# A minibinder for a CBM20 domain: the tryptophan and carboxylate surface

Exposed tryptophans and acidic side chains ask different things of a binder. An indole ring offers a broad, mostly nonpolar face and an NH that can donate a hydrogen bond, while a carboxylate is costly to bury without a polar partner. Both sit close together at this site on a carbohydrate-binding module family 20 (CBM20) domain-containing protein from Kitasatospora cineracea. Every structure and binding outcome here comes from computation, not experiment.

Target sequence: MSSAPRRGDTAAAGTISPIDERWNVSDGAPAAAAFHATATTAYGQNPYLAGNLAELGGWDPAKAVPLTTGSGSYPVWSAGLQLPAGTPIAYEYLLKNPDGTVIWESGDNRTATTPPTGTFTADDTWR

Starting binder, 82 residues: QRPRSPAARAAAARARREFREKTFDRLPPGKRRIVEESQALVKRGMPVIEAARLVREAYRGSGVHISEDDLNRLLYKWKDAQ

A model of the two together, with the target as the first chain:
């Protein structure tokens, strides 16, 4: 439901911060991220990547990032995406079954920090 | 809800056991209460995001807290194992 703008007070904030986004030591460019997950799967079962960032679906399995593989790569499943640079992330892998049910890998979430420049690569194994 | 295959039922049972033993039972009592109340709302049909926000707001200022990310993750994992 939309939140209506509040009426009755239109005070302008009078001070612009002296610090812009470049001062936060991010160069503003996103980091290229490559995720590789080794998982053996049953027919019709597909792995996905879930995590805390919006780009990772905010932990909602319906918004998880699909992983793909091919005959020369199986059982390694991969996804490439852009993530904010210099940013801590938390993520986990899940499997979606043909009947719509979801299995999350065991254990706690995985953590990493994307680099300030360059590429991020994760090489994980389904637990 | 669609009926699960025997294999899917077994996987869900393992996931429920792991969640209880490795996560839920290890939570401090205050965080556990927040999770329980959120689960109750989800069991009645409320979406995870809405339940988490509602219960976290109810505990604002109580001295007990859990981050939105942590609560969402726990609720999604728990819900998928049901």
């Amino acid at each position: 439901m939309s939140s209506a703008p509040r009426r009755g007070d239109t005070a302008a904030a009078g001070t612009i911060s002296p610090i812009d986004e470049r001062w936060n030591v991010s160069d503003g460019a996103p980091a290229a991220a490559a995720f590789h997950a080794t998982a053996t799967t049953a027919y019709g079962q597909n792995p996905y990547l879930a995590g805390n960032l919006a780009e990772l679906g905010g932990w909602d399995p319906a918004k998880a990032v699909p992983l793909t593989t091919g005959s020369g790569s199986y059982p390694v499943w991969s996804a490439g995406l852009q993530l904010p640079a210099g940013t801590p992330i938390a993520y986990e892998y899940l499997l979606k079954n043909p009947d719509g049910t979801v299995i999350w890998e065991s254990g706690d979430n995985r953590t990493a920090t994307t680099p300030p420049t360059g590429t991020f690569t994760a090489d994980d194994t389904w637990r | 809800q669609r009926p699960r295959s025997p294999a899917a039922r077994a996987a869900a049972a393992r996931a429920r056991r792991e969640f209880r033993e490795k996560t839920f039972d290890r939570l401090p009592p205050g965080k556990r209460r927040i999770v329980e109340e959120s689960q109750a709302l989800v069991k009645r049909g409320m979406p995870v995001i809405e339940a988490a926000r509602l219960v976290r707001e109810a505990y604002r200022g109580s001295g007990v807290h859990i981050s939105e990310d942590d609560l969402n993750r726990l609720l999604y994992k728990w819900k998928d194992a049901q």

In the starting model, binder helix 4 presents D69, R73, Y76, K77 and D80 to the target's loops and strands. Binder R4, A11 and E18 lie against target T101, I103 and S106, respectively. Each step applies several replacements to the binder and compares the result with the best design so far.

## Helix 4 and the supporting scaffold

Step 1 is S5L/Y76Q/K77Y. Binder S5 is a loop residue without a lasting target contact. Y76 rests against target W59, D60, P61 and W104 and hydrogen-bonds to D60. K77 lies along target W104, forms a salt bridge with E92 and hydrogen-bonds to the G107 backbone. The variant scores far below the starting design and has no reliable pose. Losing both an aromatic ring and a positive charge at the interface is the likely cause.

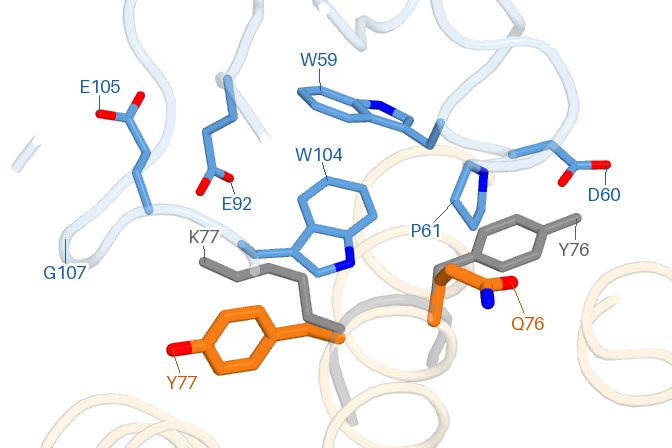
Y76Q/K77Y overlaid on the earlier pose near target W59, D60, P61, E92 and W104, with old side chains gray, new ones orange and target residues blue. The close-ups each come from a single predicted structure, whose polar contacts are dashed; the text counts only contacts that most of the models share.

Step 2, I49V/H65T/E68Q, changes positions in helix 3, a loop and helix 4, none in sustained contact with the target. Predicted affinity increases, and this becomes the best design so far. The new residues also stay off the target, and binder E18 loses a hydrogen bond to the target G107 backbone. The contacts do not explain the gain.

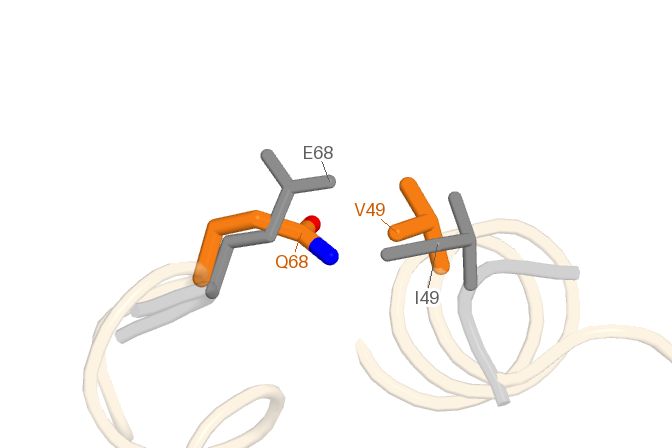
I49V/E68Q, with no target residue close enough to show.

In step 3, R2I/N72D/K77D, the only old residue engaging the target is K77, through E92 and W104. The combination is computed to be highly unfavorable, and the binder cannot be placed with confidence. An aspartate where lysine paired with target E92 probably turns attraction into repulsion.

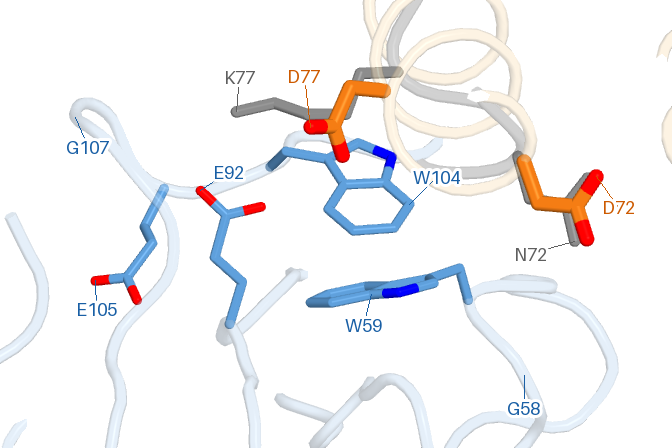
K77D/N72D overlaid on the earlier pose near target W59, E92 and W104.

Step 4 makes V64A/D70E/D80S. Binder V64 and D70 have no regular target partners, while D80 touches target V102 and W104 and hydrogen-bonds to the latter. This design is superior by the score, and all three replacements carry forward. S80 keeps the V102 contact and the W104 hydrogen bond, E70 grazes target N109, and A64 remains off the interface. A neutral hydroxyl may be easier to bury beside these hydrophobic residues than a carboxylate, though D80S is not tested alone.

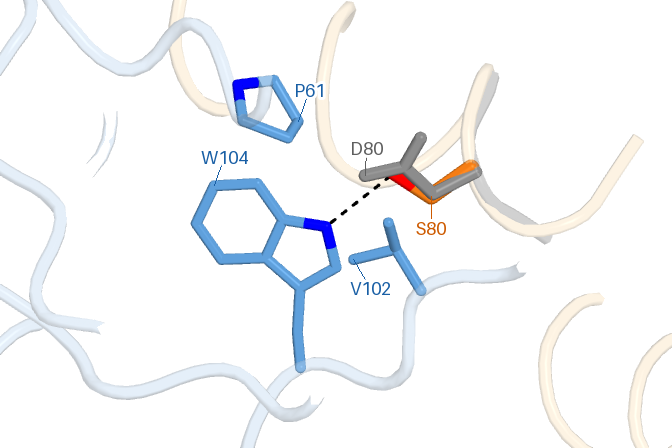
D80S beside target P61, V102 and W104.

Step 5, E37D/K43R/S62T, makes conservative changes in helix 2 and a loop, at residues that do not engage the target. It scores about level with the best design so far and is not adopted. The new side chains gain no contacts and keep the old charges, which fits the unchanged result.

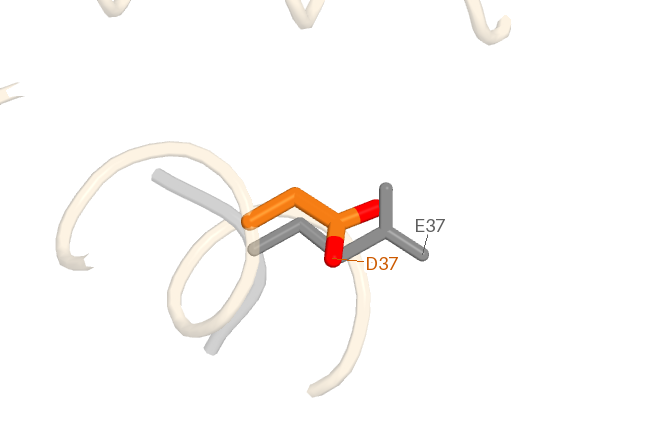
E37D, with no target residue within drawing range.

## The face of helix 4 and its flanks

Step 6 applies R73M/Y76I/K77M/S80Y. Binder R73 lies against target W59 and N109 and shares the E92 carboxylate with K77. Y76 covers target W59, D60 and P61, and S80 hydrogen-bonds to W104. Predicted affinity decreases sharply, and no dependable complex emerges. Methionine has reach but no charge, so target E92 would lose its salt bridges, and tyrosine may be too bulky at position 80.

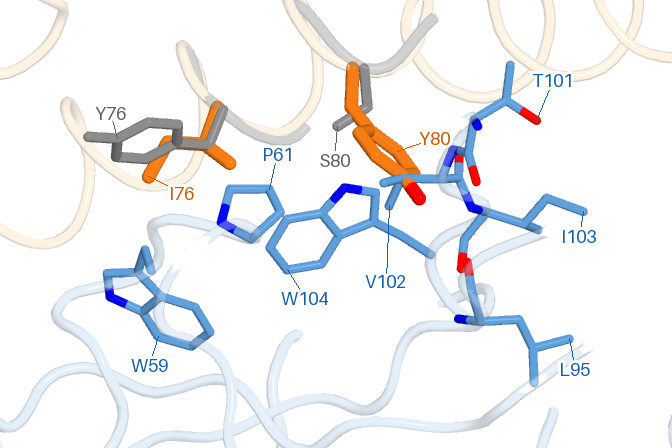
S80Y/Y76I overlaid on the earlier pose near target W59, P61, V102 and W104.

Step 7 is S5T/E18Q/E36A/D69H. Binder S5 and E36 sit off the interface, and E18 only brushes target S106. D69 touches target N52 and hydrogen-bonds through its backbone to W59. The variant scores above the best design so far and takes its place. H69 retains those interactions and adds a hydrogen bond to target W59, while T5, Q18 and A36 make no lasting contact. The imidazole may suit this spot, but removing three negative charges near an acidic site could also contribute.

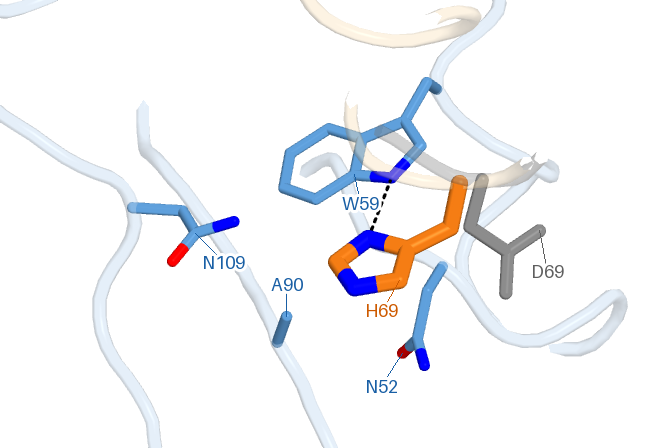
D69H with target N52, W59, A90 and N109.

In step 8, A8E/R73Y/Y76H/S80D, binder A8 starts at the fringe of target D99. R73 pairs with target E92, Y76 covers the W59 loop, and S80 meets V102 and W104. The result is far inferior by the score, with an uncertain binding mode. Aspartate at 80 is compatible with the starting pose, so suspicion falls on the lost arginine, the smaller ring at 76 or the new acid near target D99.

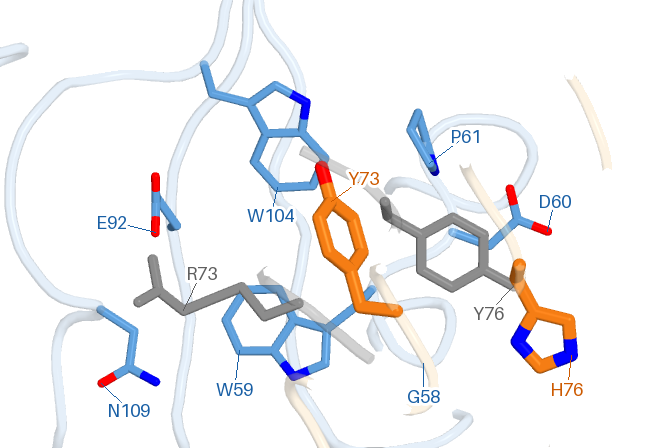
R73Y/Y76H overlaid on the earlier pose near target W59, D60, P61 and E92.

Step 9, A8D/R73I/S80A, alters the light contact with target D99, the arginine spanning W59, E92 and N109, and the serine bonded to W104. It scores well below the best design so far and yields no trustworthy pose, even with binder Y76 and K77 intact. Isoleucine cannot form the salt bridge and alanine has no hydroxyl; either loss could matter, as could the added acid.

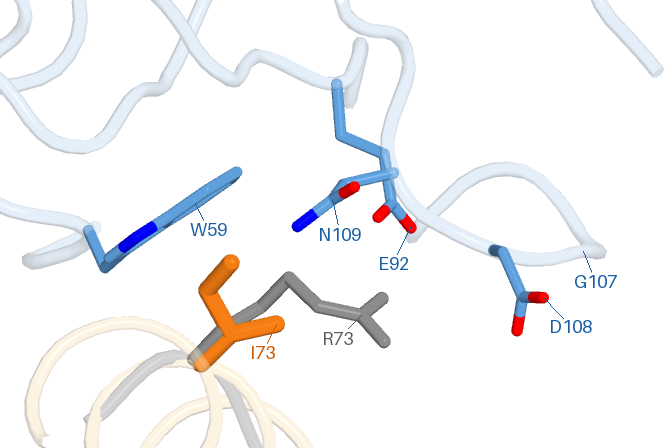
R73I overlaid on the earlier pose near target W59, E92 and N109.

Step 10, A8S/R73E/K77R, changes both partners of target E92 along with the alanine near D99. The set is computed to be strongly unfavorable, and the model does not settle on a placement. Glutamate at 73 probably repels target E92, so the result says little about whether arginine alone could serve at 77.

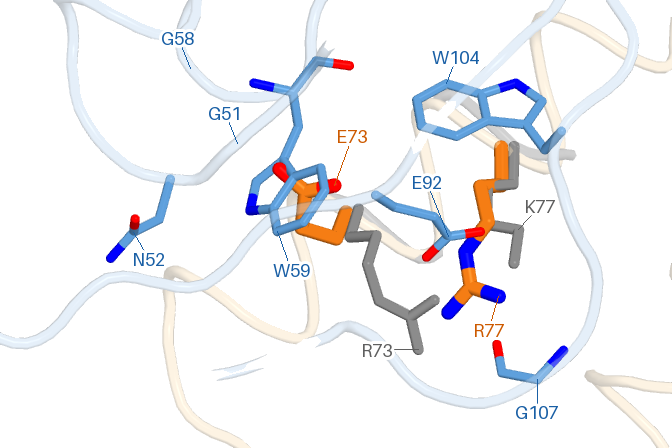
R73E/K77R overlaid on the earlier pose near target W59, E92 and W104.

## The start of helix 4, by target N52 and W59

Step 11 makes Q18E/V49I/H69D/N72E. Binder Q18 and V49 have no target partners, H69 engages target N52 and W59, and N72 skims W59. Predicted affinity decreases by a large margin. D69 touches and hydrogen-bonds to target W59 but loses N52 and the backbone hydrogen bond, while E72 just reaches target G58. The altered contacts and three added negative charges are both plausible causes.

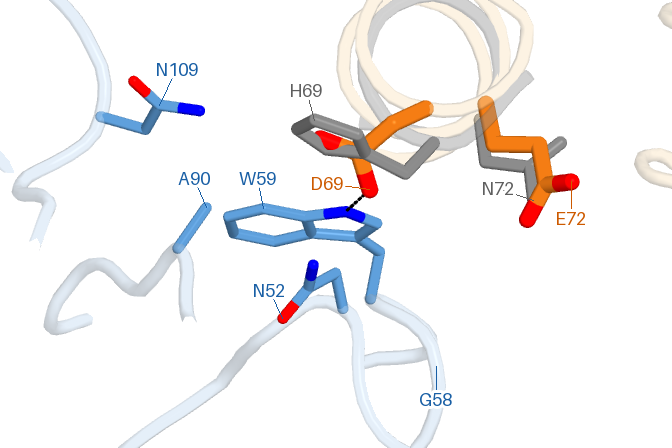
H69D/N72E near target N52, G58 and W59.

Step 12 tries Q18E/T65N/H69D, where only H69 contacts the target, at N52 and W59. The variant is inferior by the score. D69 again keeps a hydrogen bond and contact with target W59 while giving up N52 and the backbone bond, and E18 and N65 stay clear of the target. A hydrogen bond to W59 apparently is not enough to match the histidine design.

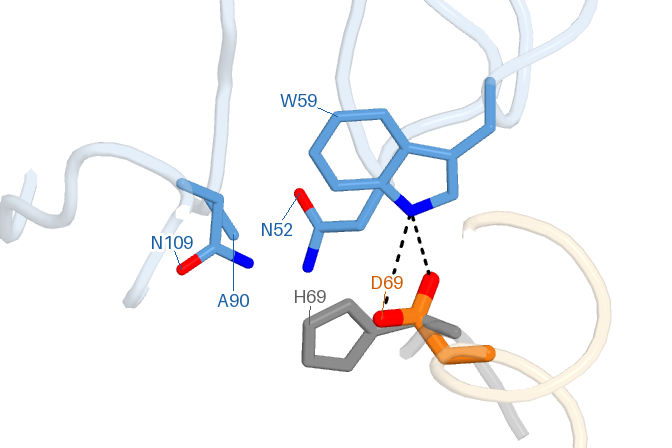
H69D with target N52, W59, A90 and N109.

Step 13 is Q18E/H69D/E70D/N72Y. Binder H69 holds target N52 and W59, N72 lightly touches W59, and Q18 and E70 have no persistent contact in the current model. The combination scores below the best design so far. Y72 now rests against target W59, but D69 keeps only the N52 contact. Any benefit from the added ring seems too small to offset the other changes.

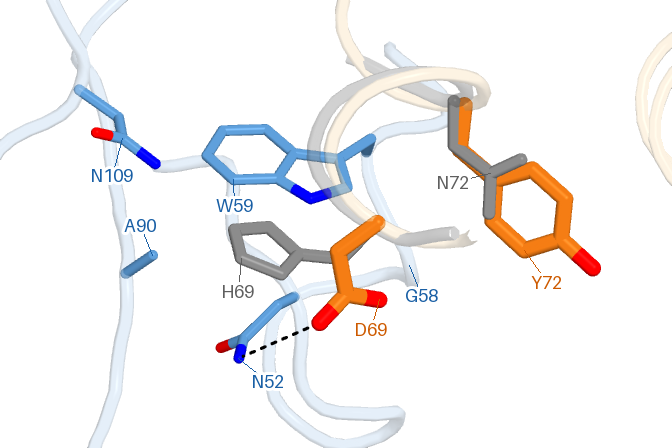
H69D/N72Y near target N52, G58 and W59.

Step 14, A10V/E37D/E57R/H69D, combines three positions off the interface with the histidine beside target N52 and W59. It is computed to be unfavorable. D69 touches only target N52, and the other new residues gain no contacts. Because Q18 stays and the binder's net charge is no more negative, the decline suggests a local effect at 69 more than an effect of overall charge.

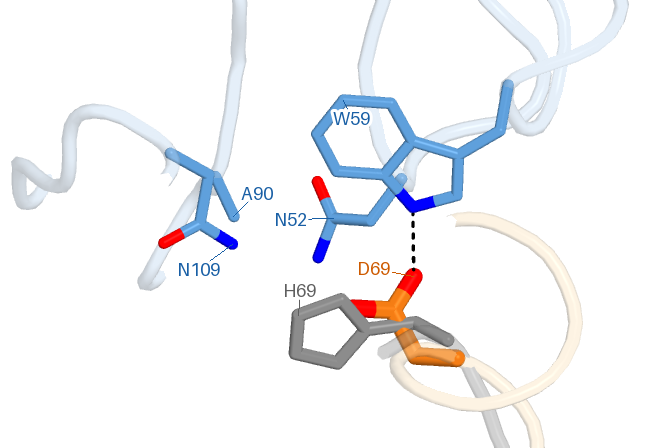
H69D beside target N52 and W59, with A90 and N109 also shown.

## Helix 4 from target N52 to W104

Step 15 applies R73L/Y76R/K77M/S80T to the residues that pair with target E92, cover W59, D60 and P61, and hydrogen-bond to W104. The design scores far below the best design so far, and its pose is unresolved. Threonine preserves a hydroxyl and arginine supplies a positive charge, but a charge at 76 probably cannot stand in for those at 73 and 77.

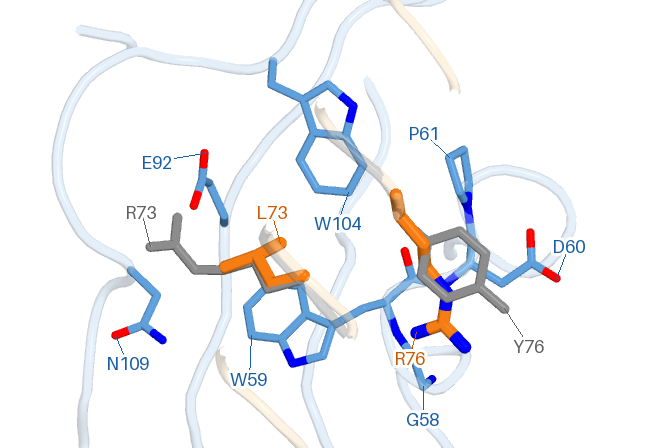
R73L/Y76R overlaid on the earlier pose near target W59, D60, P61 and E92.

Step 16, H69K/R73E/K77Q/S80A, replaces the binder's partners for target N52, E92 and W104 while leaving Y76. Predicted affinity decreases steeply, and no binding geometry is well supported. Target E92 would face an acid and a neutral amide, a likely mismatch. Lysine at 69 cannot be judged separately from these changes.

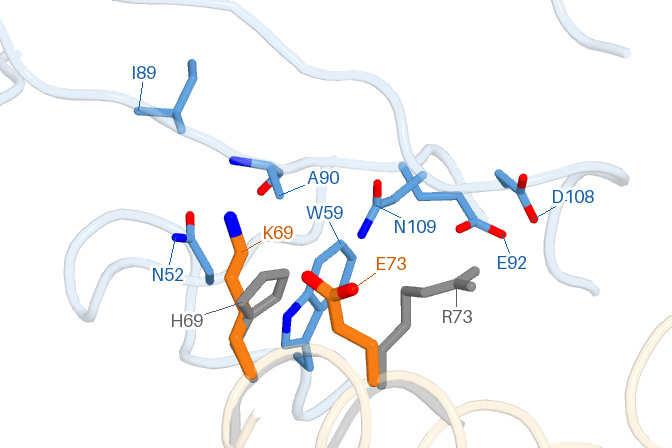
H69K/R73E overlaid on the earlier pose near target N52, W59, E92 and N109.

In step 17, T5S/G30S/Q68L/H69D, the only old residue in steady contact is H69, at target N52 and W59. By the score, the variant is greatly inferior. D69 touches and hydrogen-bonds to target W59, losing N52 and the backbone bond, while S5, S30 and L68 make no sustained contacts. This pattern matches step 12, so the contacts do not explain the larger drop.

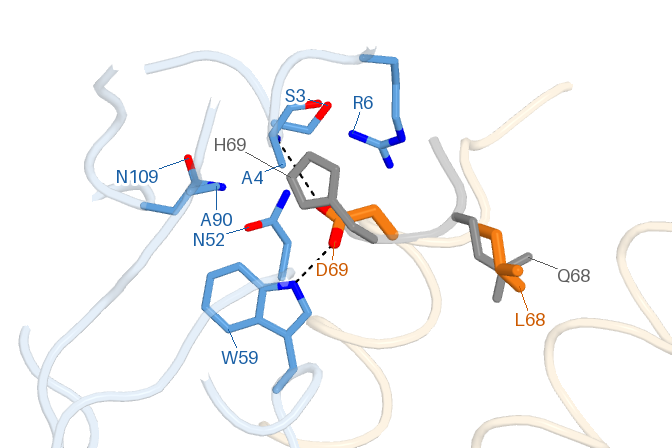
H69D/Q68L with target N52, W59 and N109, and S3, A4 and R6 also shown.

Step 18 makes R73H/Y76F/K77E/S80G, changing the salt bridges to target E92, the ring over the W59 loop and the hydroxyl at W104. It is computed to be very unfavorable, with no credible pose. Phenylalanine preserves the ring, so the likelier problems are a short, mostly neutral histidine and a glutamate facing target E92, plus a helix-weakening glycine.

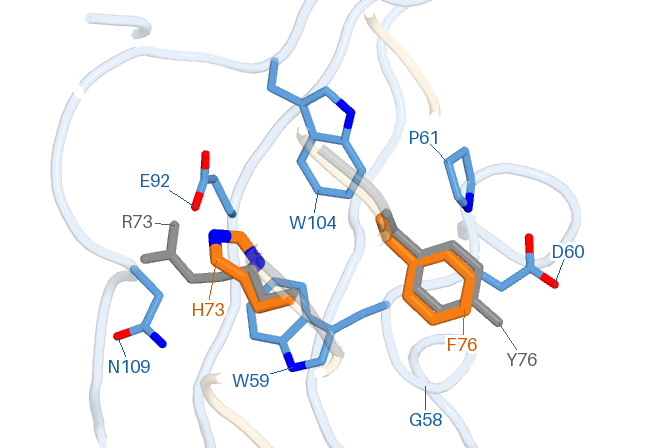
Y76F/R73H overlaid on the earlier pose near target W59, D60, P61 and E92.

## The complete interface

The overall best is the design from step 7. It carries S5T/E18Q/E36A/I49V/V64A/H65T/E68Q/D69H/D70E/D80S, scores far above the starting binder and has a confidently predicted interface.

Final binder: QRPRTPAARAAAARARRQFREKTFDRLPPGKRRIVAESQALVKRGMPVVEAARLVREAYRGSGATISQHELNRLLYKWKSAQ

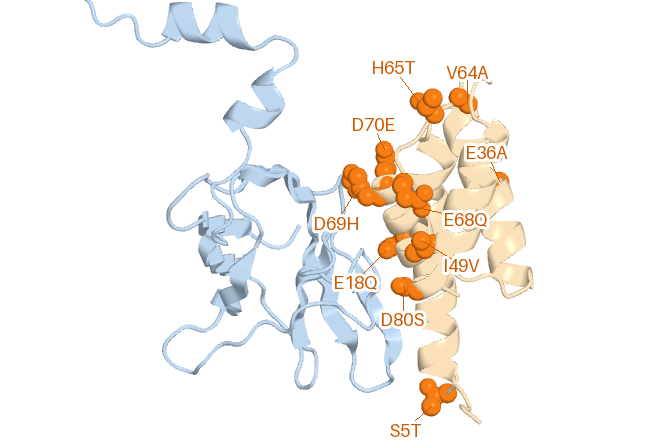
The final complex, with the target pale blue, the binder pale orange and side chains that differ from the start as orange spheres.

The predictions favor an interface carried by one face of helix 4, at binder positions 69, 73, 76, 77 and 80. At its center, they favor the long, positive side chains of R73 and K77, which pair with target E92 while lying against W59 and W104, respectively. Every variant that changes either one loses a reliable pose, although each also carries other replacements.

Binder Y76 supplies an aromatic ring over target W59, D60 and P61. It is only ever changed together with 73 or 77, so the need for tyrosine itself remains open. At 80, the favored design has a small hydrogen-bonding serine beside target V102 and W104; aspartate also makes that bond in earlier designs. At 69, the predictions favor histidine, which touches target N52 and hydrogen-bonds to W59. Every return to aspartate scores lower, across several sets of accompanying replacements.

The predictions argue against acidic or uncharged residues opposite target E92, against aspartate at 69, and against trading the polar contacts of helix 4 for hydrophobic bulk.